Designing a nanobody against a DUF4248 domain-containing protein

The target is a DUF4248 domain-containing protein from Bacteroidota.

Target sequence: MNTQNLTVKRPITIRPASIKELADMYEMDRKTMARWLKPHVERIGERIGWYYNVRQMEIIFEVLGFPPCMDNP

Starting nanobody, numbered sequentially along the chain: QVQLVESGGGLVQAGGSLRLSCAASGSISGIPNMGWYRQAPGKQREVVATSSSGGSTTYADSVKGRFTISRDNDKNTVDLQMNNLKPEDTADYYCRALQFIAPGIAIDYWGQGTQVTVSS

Backbone model:
Amino acid sequence: MNTQNLTVKRPITIRPASIKELADMYEMDRKTMARWLKPHVERIGERIGWYYNVRQMEIIFEVLGFPPCMDNP
Amino acid sequence: QVQLVESGGGLVQAGGSLRLSCAASGSISGIPNMGWYRQAPGKQREVVATSSSGGSTTYADSVKGRFTISRDNDKNTVDLQMNNLKPEDTADYYCRALQFIAPGIAIDYWGQGTQVTVSS
């Protein structure tokens, strides 16, 4: 984002995601993704069905860092 | 709203080192992601290194082993130590903070940048 146009900001929207979608975001397989999430399970919480909700996704990004697709402006 | 000011850029010979510093106007402890980006003339801005509030770091492949990002929540700074600099590292370097402003909504803030020139 160019600083010359600070009045036009594009927010980044965080959506619920399955563990498969999350793994795809981080460019890893599901097994590796599960291993990375395991130390943080008390803070992240359990999925409801197949999905992490928005709050859980925010926590995931805080503890693991944002995935590559969100680090490239 | 956070304001970011970069410093430490300059002219250095290939093989040399520089340390860039990004000073934030307020606390960075709650900012989920901060990082350094660079843009060479005629190229798109690219990620160099990032640091999450949880302690995770990432690096572009082109800088791994040479650059180190560090986050100091007490000083509210994010630094980039750049070693073994190459002419291809020549660029404007920008600090970025990615902050949650509402549930599921993040917005980024950018500094004005600091110029790094690496001469052969």

Every structure and binding effect here is computed, and none is measured.

1. Binder T58 in CDR2 grazes target D71, while F100 in CDR3 rests on target I14, E58 and F66. Does T58F with F100H gain or lose affinity relative to the starting design? Prediction: It loses a great deal. No reliable pose emerges. Polar histidine may suit this largely hydrophobic patch poorly, but either mutation could be responsible.

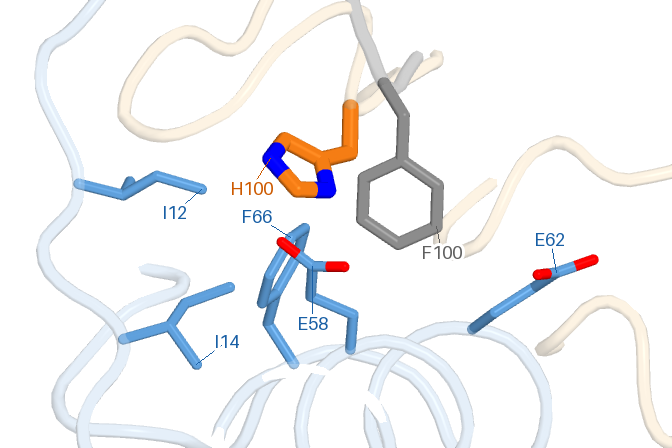
F100H near target I12, I14, E58, E62 and F66, with the old side chain gray, the new one orange and target residues blue. Here and below, any dashes link polar atoms that lie close in one sampled model; the discussion ignores those that don't recur across predictions.

2. Binder A106 in CDR3 shares a backbone hydrogen bond with target I12. Is A106G better, worse or the same for binding, compared with the running best? Prediction: Worse. The binder's placement becomes uncertain. Glycine can make the same bond, but its flexibility may loosen the loop.

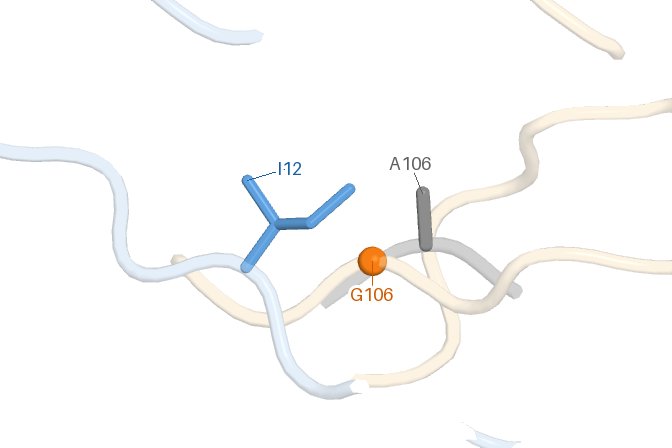
A106G beside target I12.

3. Would you expect A106N, at the same binder position opposite target I12, to destabilise the complex? Prediction: Yes, the complex is likely destabilised. Again the pose is unresolved. Since glycine and asparagine both fare worse, the site seems to favor a small, nonpolar side chain.

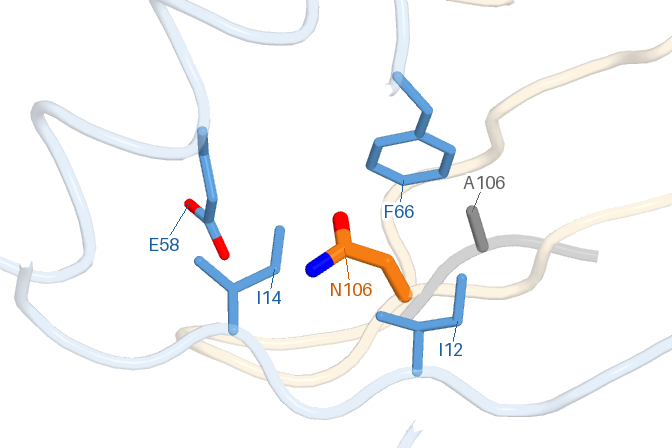
A106N among target I12, I14, E58 and F66.

4. In the binder's CDR3, R96 brushes target I12, M70 and D71, and Y109 brushes target K9. Does R96L with Y109N send binding up, down or leave it flat? Prediction: Down. L96 finds no stable partner and N109 only skims K9. The pose shifts, and framework Y37 and W110 leave target P73. Losing a positive charge near D71 may contribute, though the mutations are not separated.

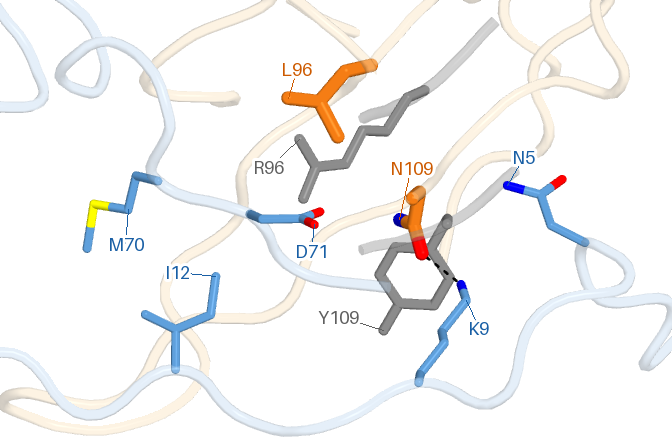
R96L and Y109N with target N5, K9, I12, M70 and D71.

5. Binder F100 lies against target I14, E58 and F66, and I107, also in CDR3, against target K9. Might F100Y with I107S bind more poorly? Prediction: No; it should bind better. Y100 keeps I14 and F66, while S107 hydrogen-bonds to the target's V8 backbone. The pose shifts: binder N33 gains a bond to the F66 backbone, S52 switches its bond from E62 to V63, and G104 loses its bonds to I14 and E58. The added hydroxyls may suit these partly polar surroundings. Both mutations enter the running best.

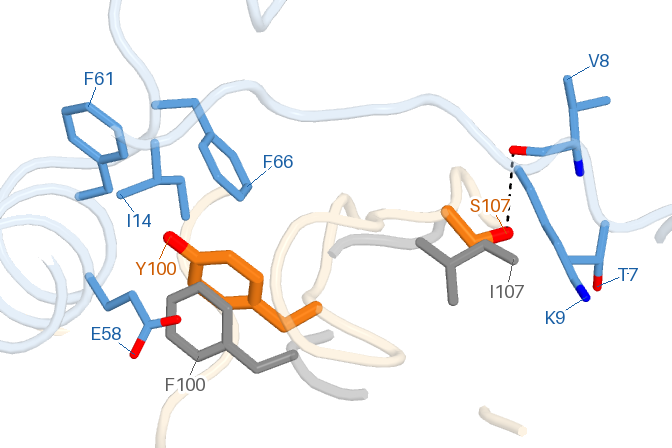
F100Y and I107S with target T7, V8, K9, I14, E58, F61 and F66.

6. Binder Y100 now contacts target I14 and F66, and I105 in CDR3 leans on target K9. Does Y100H with I105P gain or lose affinity? Prediction: It loses heavily. No dependable pose is found. Histidine offers less hydrophobic surface and proline restricts the backbone, so either could upset the loop.

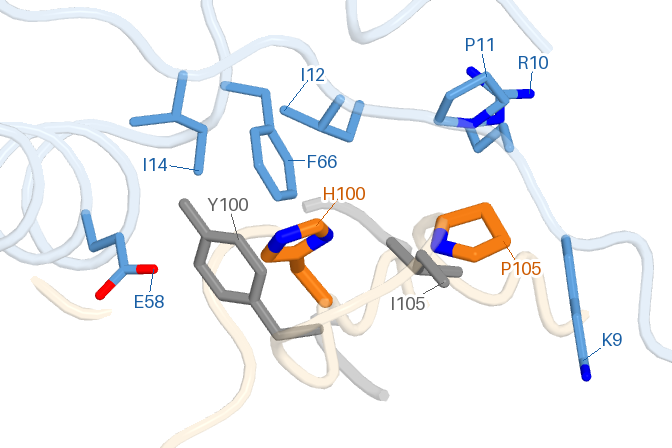
Y100H and I105P laid onto the earlier pose, with target K9, R10, P11, I12, I14, E58 and F66.

7. Binder S53 in CDR2 touches target E62 and hydrogen-bonds to its backbone. Is S53V better, worse or the same for binding? Prediction: Much better. V53 nestles against target Y26, W36 and L64, a hydrophobic cluster that probably rewards a compact nonpolar side chain. In CDR1, binder I31 gains contact with L64 and backbone hydrogen bonds to V63 and G65, while P32 leaves E62 and F66. S53V joins the running best.

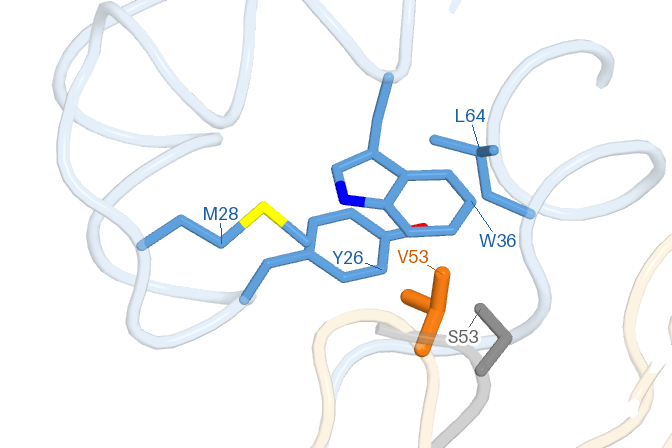
S53V with target Y26, M28, W36 and L64, the old binder laid onto the new pose.

8. Binder Y109 now rests on target T7. Would you expect Y109D to destabilise the complex? Prediction: Yes, it likely does. D109 still touches T7 and adds a hydrogen bond to it, but binder I31 loses its hold on target V63, L64 and G65. The new bond apparently cannot make up for that loss and the missing ring.

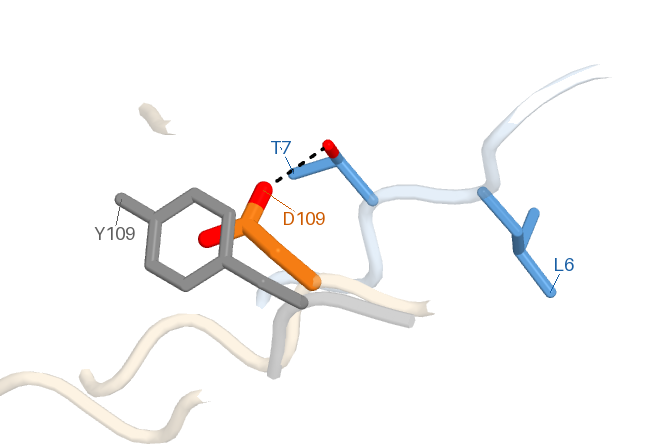
Y109D beside target L6 and T7.

9. In the running best, binder Y100 sits against target E58, E62 and F66, and I105 skims target K9, R10 and I12. Up, down or flat: how does Y100F with I105T affect binding? Prediction: Sharply down. F100 trades F66 for I14, and T105 makes only glancing contacts. The pose shifts and binder I31 loses its backbone bonds, which may explain the drop without showing which mutation causes it.

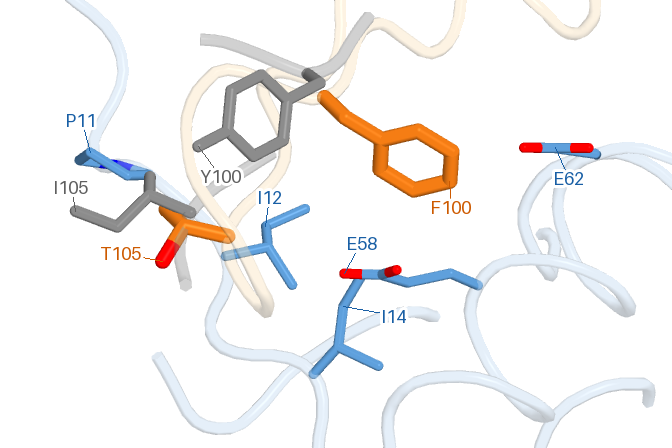
Y100F and I105T with target P11, I12, I14, E58 and E62, the old binder laid onto the new pose.

10. Binder Y100 meets target E58, E62 and F66, while S107 lightly touches target T7, V8 and K9. Might Y100W with S107I bind more poorly? Prediction: Yes, poorer binding is expected. W100 contacts I14, E58 and F66 and hydrogen-bonds to E62, and I107 reaches target P11. The pose shifts, however, and binder I31 again loses its contacts. The bulkier pair may not fit the earlier arrangement.

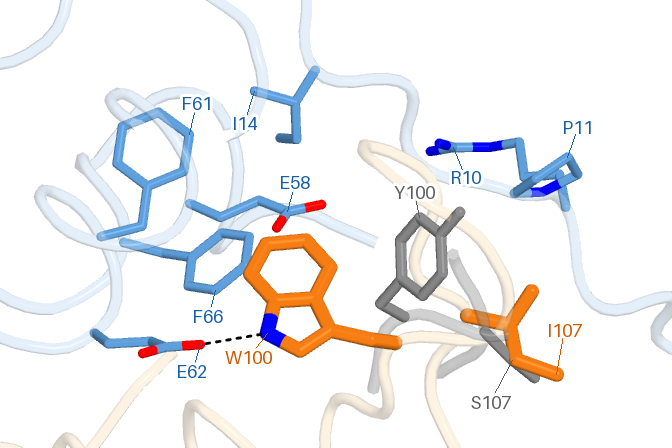
Y100W and S107I with target R10, P11, I14, E58, F61, E62 and F66, the old binder laid onto the new pose.

11. Binder T58 now has no lasting target contact, and I105 grazes target K9, R10 and I12. Does T58V with I105T gain or lose affinity? Prediction: It loses a great deal. The complex has no trustworthy pose, and such sparse original contacts do not explain why.

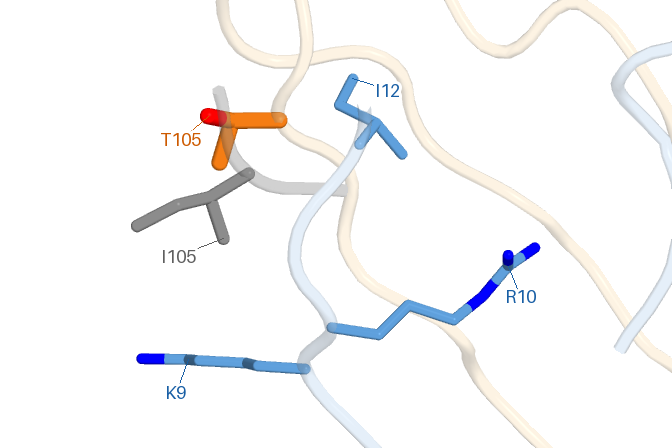
I105T laid onto the earlier pose, with target K9, R10 and I12.

12. Binder I105 skims target K9, R10 and I12, while D108 in CDR3 pairs with the target's V8 backbone and forms a salt bridge with R10. Is I105W with D108Y better, worse or the same for binding? Prediction: Worse. W105 covers K9, R10 and P11. Y108 keeps the V8 bond and hydrogen-bonds to R10 and the target's N72 backbone. The salt bridge disappears, and binder R96 and W110 leave target P73, losses that may outweigh the added contacts.

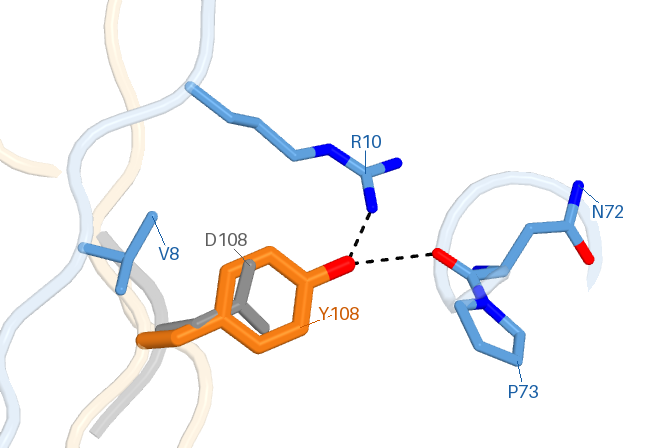
D108Y with target V8, R10, N72 and P73.

13. Binder N33 in CDR1 bonds to the target's F66 backbone and touches F66 and D71. Binder A106 pairs with the target's R10 backbone and tucks against I12 and F66. Would you expect N33L with A106Q to destabilise the complex? Prediction: Yes, severely. No convincing pose remains. Leucine has no side-chain hydrogen bonding to offer, and glutamine may crowd alanine's niche, so both are plausible causes.

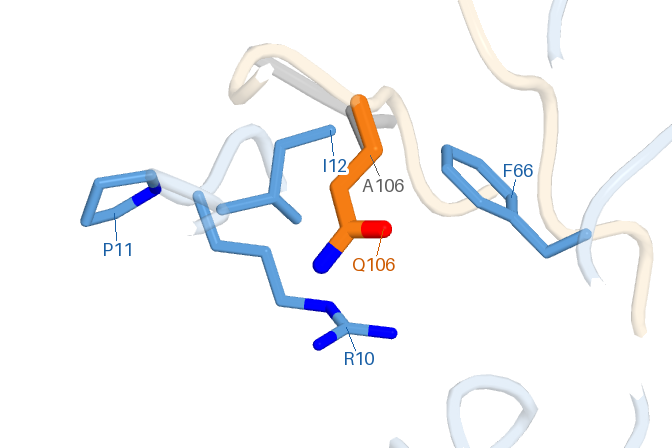
A106Q laid onto the earlier pose, with target R10, P11, I12 and F66.

14. Binder G54 in CDR2 brushes target M28 and W36, and Y100 rests on target E58, E62 and F66. Up, down or flat: how does G54D with Y100R affect binding? Prediction: Down. The binder adopts a different pose, with salt bridges from D54 to target R43 and from R100 to target E62. These charge pairs seem a poor substitute for the earlier fit.

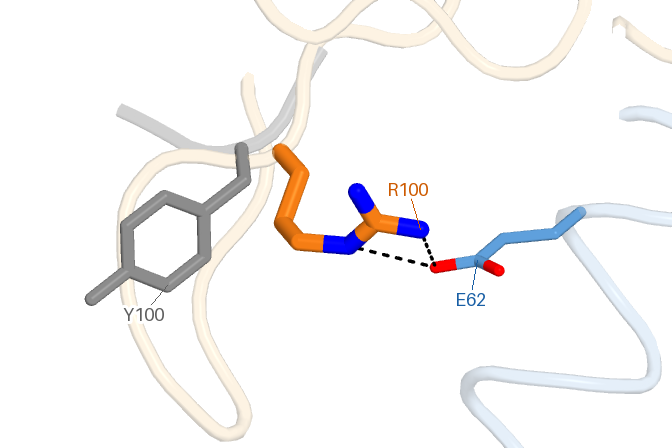
Y100R beside target E62, the old binder laid onto the new pose.

15. Binder Y100 lies against target E58, E62 and F66. Might Y100F alone bind more poorly? Prediction: Yes, much poorer binding is expected. F100 keeps all three neighbors and adds I14, but the pose shifts and binder I31 loses V63, L64 and G65. Only a hydroxyl has been removed, so it probably helps position the ring, although no specific hydrogen bond accounts for this. This mutation could suffice to explain trial 9.

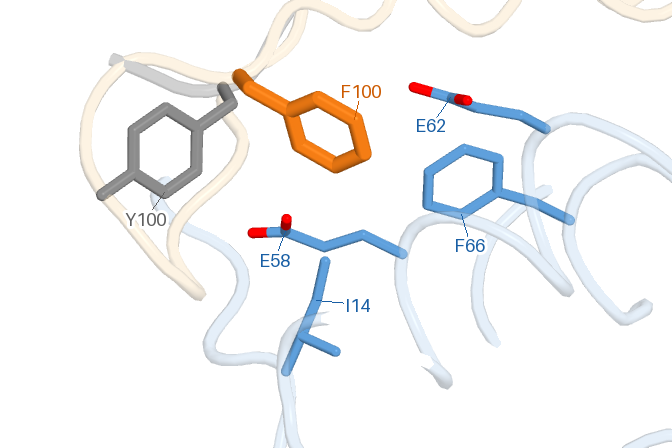
Y100F with target I14, E58, E62 and F66, the old binder laid onto the new pose.

16. Binder T58 has no consistent partner on the target. Does T58V alone gain or lose affinity? Prediction: It loses heavily. The pose becomes uncertain, which interface contacts cannot explain. Threonine may support the binder's own CDR2 structure, and this mutation could account for trial 11.

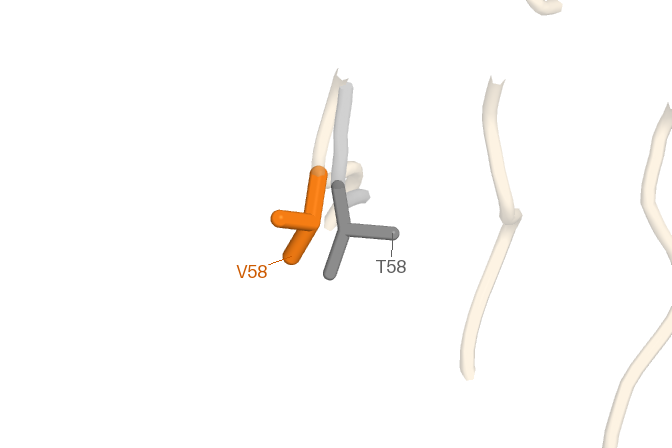
T58V laid onto the earlier pose, with no target residue close enough to be drawn.

17. Binder D108 holds target V8 through its backbone and target R10 through a salt bridge. Is D108S better, worse or the same for binding? Prediction: Much worse. The binder takes a different pose, in which S108 hydrogen-bonds to target D71. Together with trial 12, this suggests that the negative charge opposite R10 helps anchor CDR3.

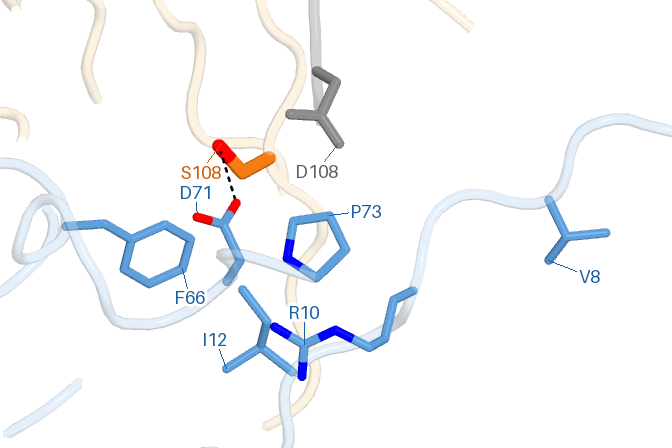
D108S with target V8, R10, I12, F66, D71 and P73.

The overall best is the design from trial 7, carrying S53V, F100Y and I107S. It is predicted to bind far better than the start, with a confidently modelled interface.

Final sequence: QVQLVESGGGLVQAGGSLRLSCAASGSISGIPNMGWYRQAPGKQREVVATSSVGGSTTYADSVKGRFTISRDNDKNTVDLQMNNLKPEDTADYYCRALQYIAPGIASDYWGQGTQVTVSS

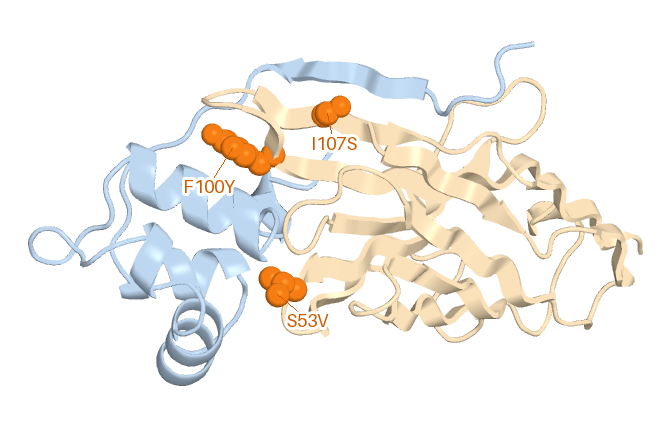
The whole final complex, with the target pale blue, the binder pale orange and side chains that differ from the start as orange spheres.

The predictions favor a compact hydrophobic side chain, valine, at binder position 53, against target Y26, W36 and L64. Beside it, binder I31 bonds to the backbone of target V63 and G65, an arrangement that several weaker variants lose. Target F66 is surrounded by binder N33, L98, Y100 and A106, with tyrosine preferred at 100 and small, nonpolar alanine at 106.

Binder G104, A106, D108 and W110 pair through their backbones with target I12, R10, V8 and L6, respectively. Aspartate is favored at 108 for its salt bridge with R10, and tyrosine at 109 against target T7. Binder R96 forms a salt bridge with target D71 and joins Y37 and W110 around target P73. S107 is retained, though its contribution is never isolated.

The predictions argue against removing the hydroxyl of Y100 or the charge of D108, putting glycine or a larger polar residue at 106, and replacing T58 with a hydrophobic residue. They also discourage gaining a new hydrogen bond or salt bridge at the expense of the overall pose.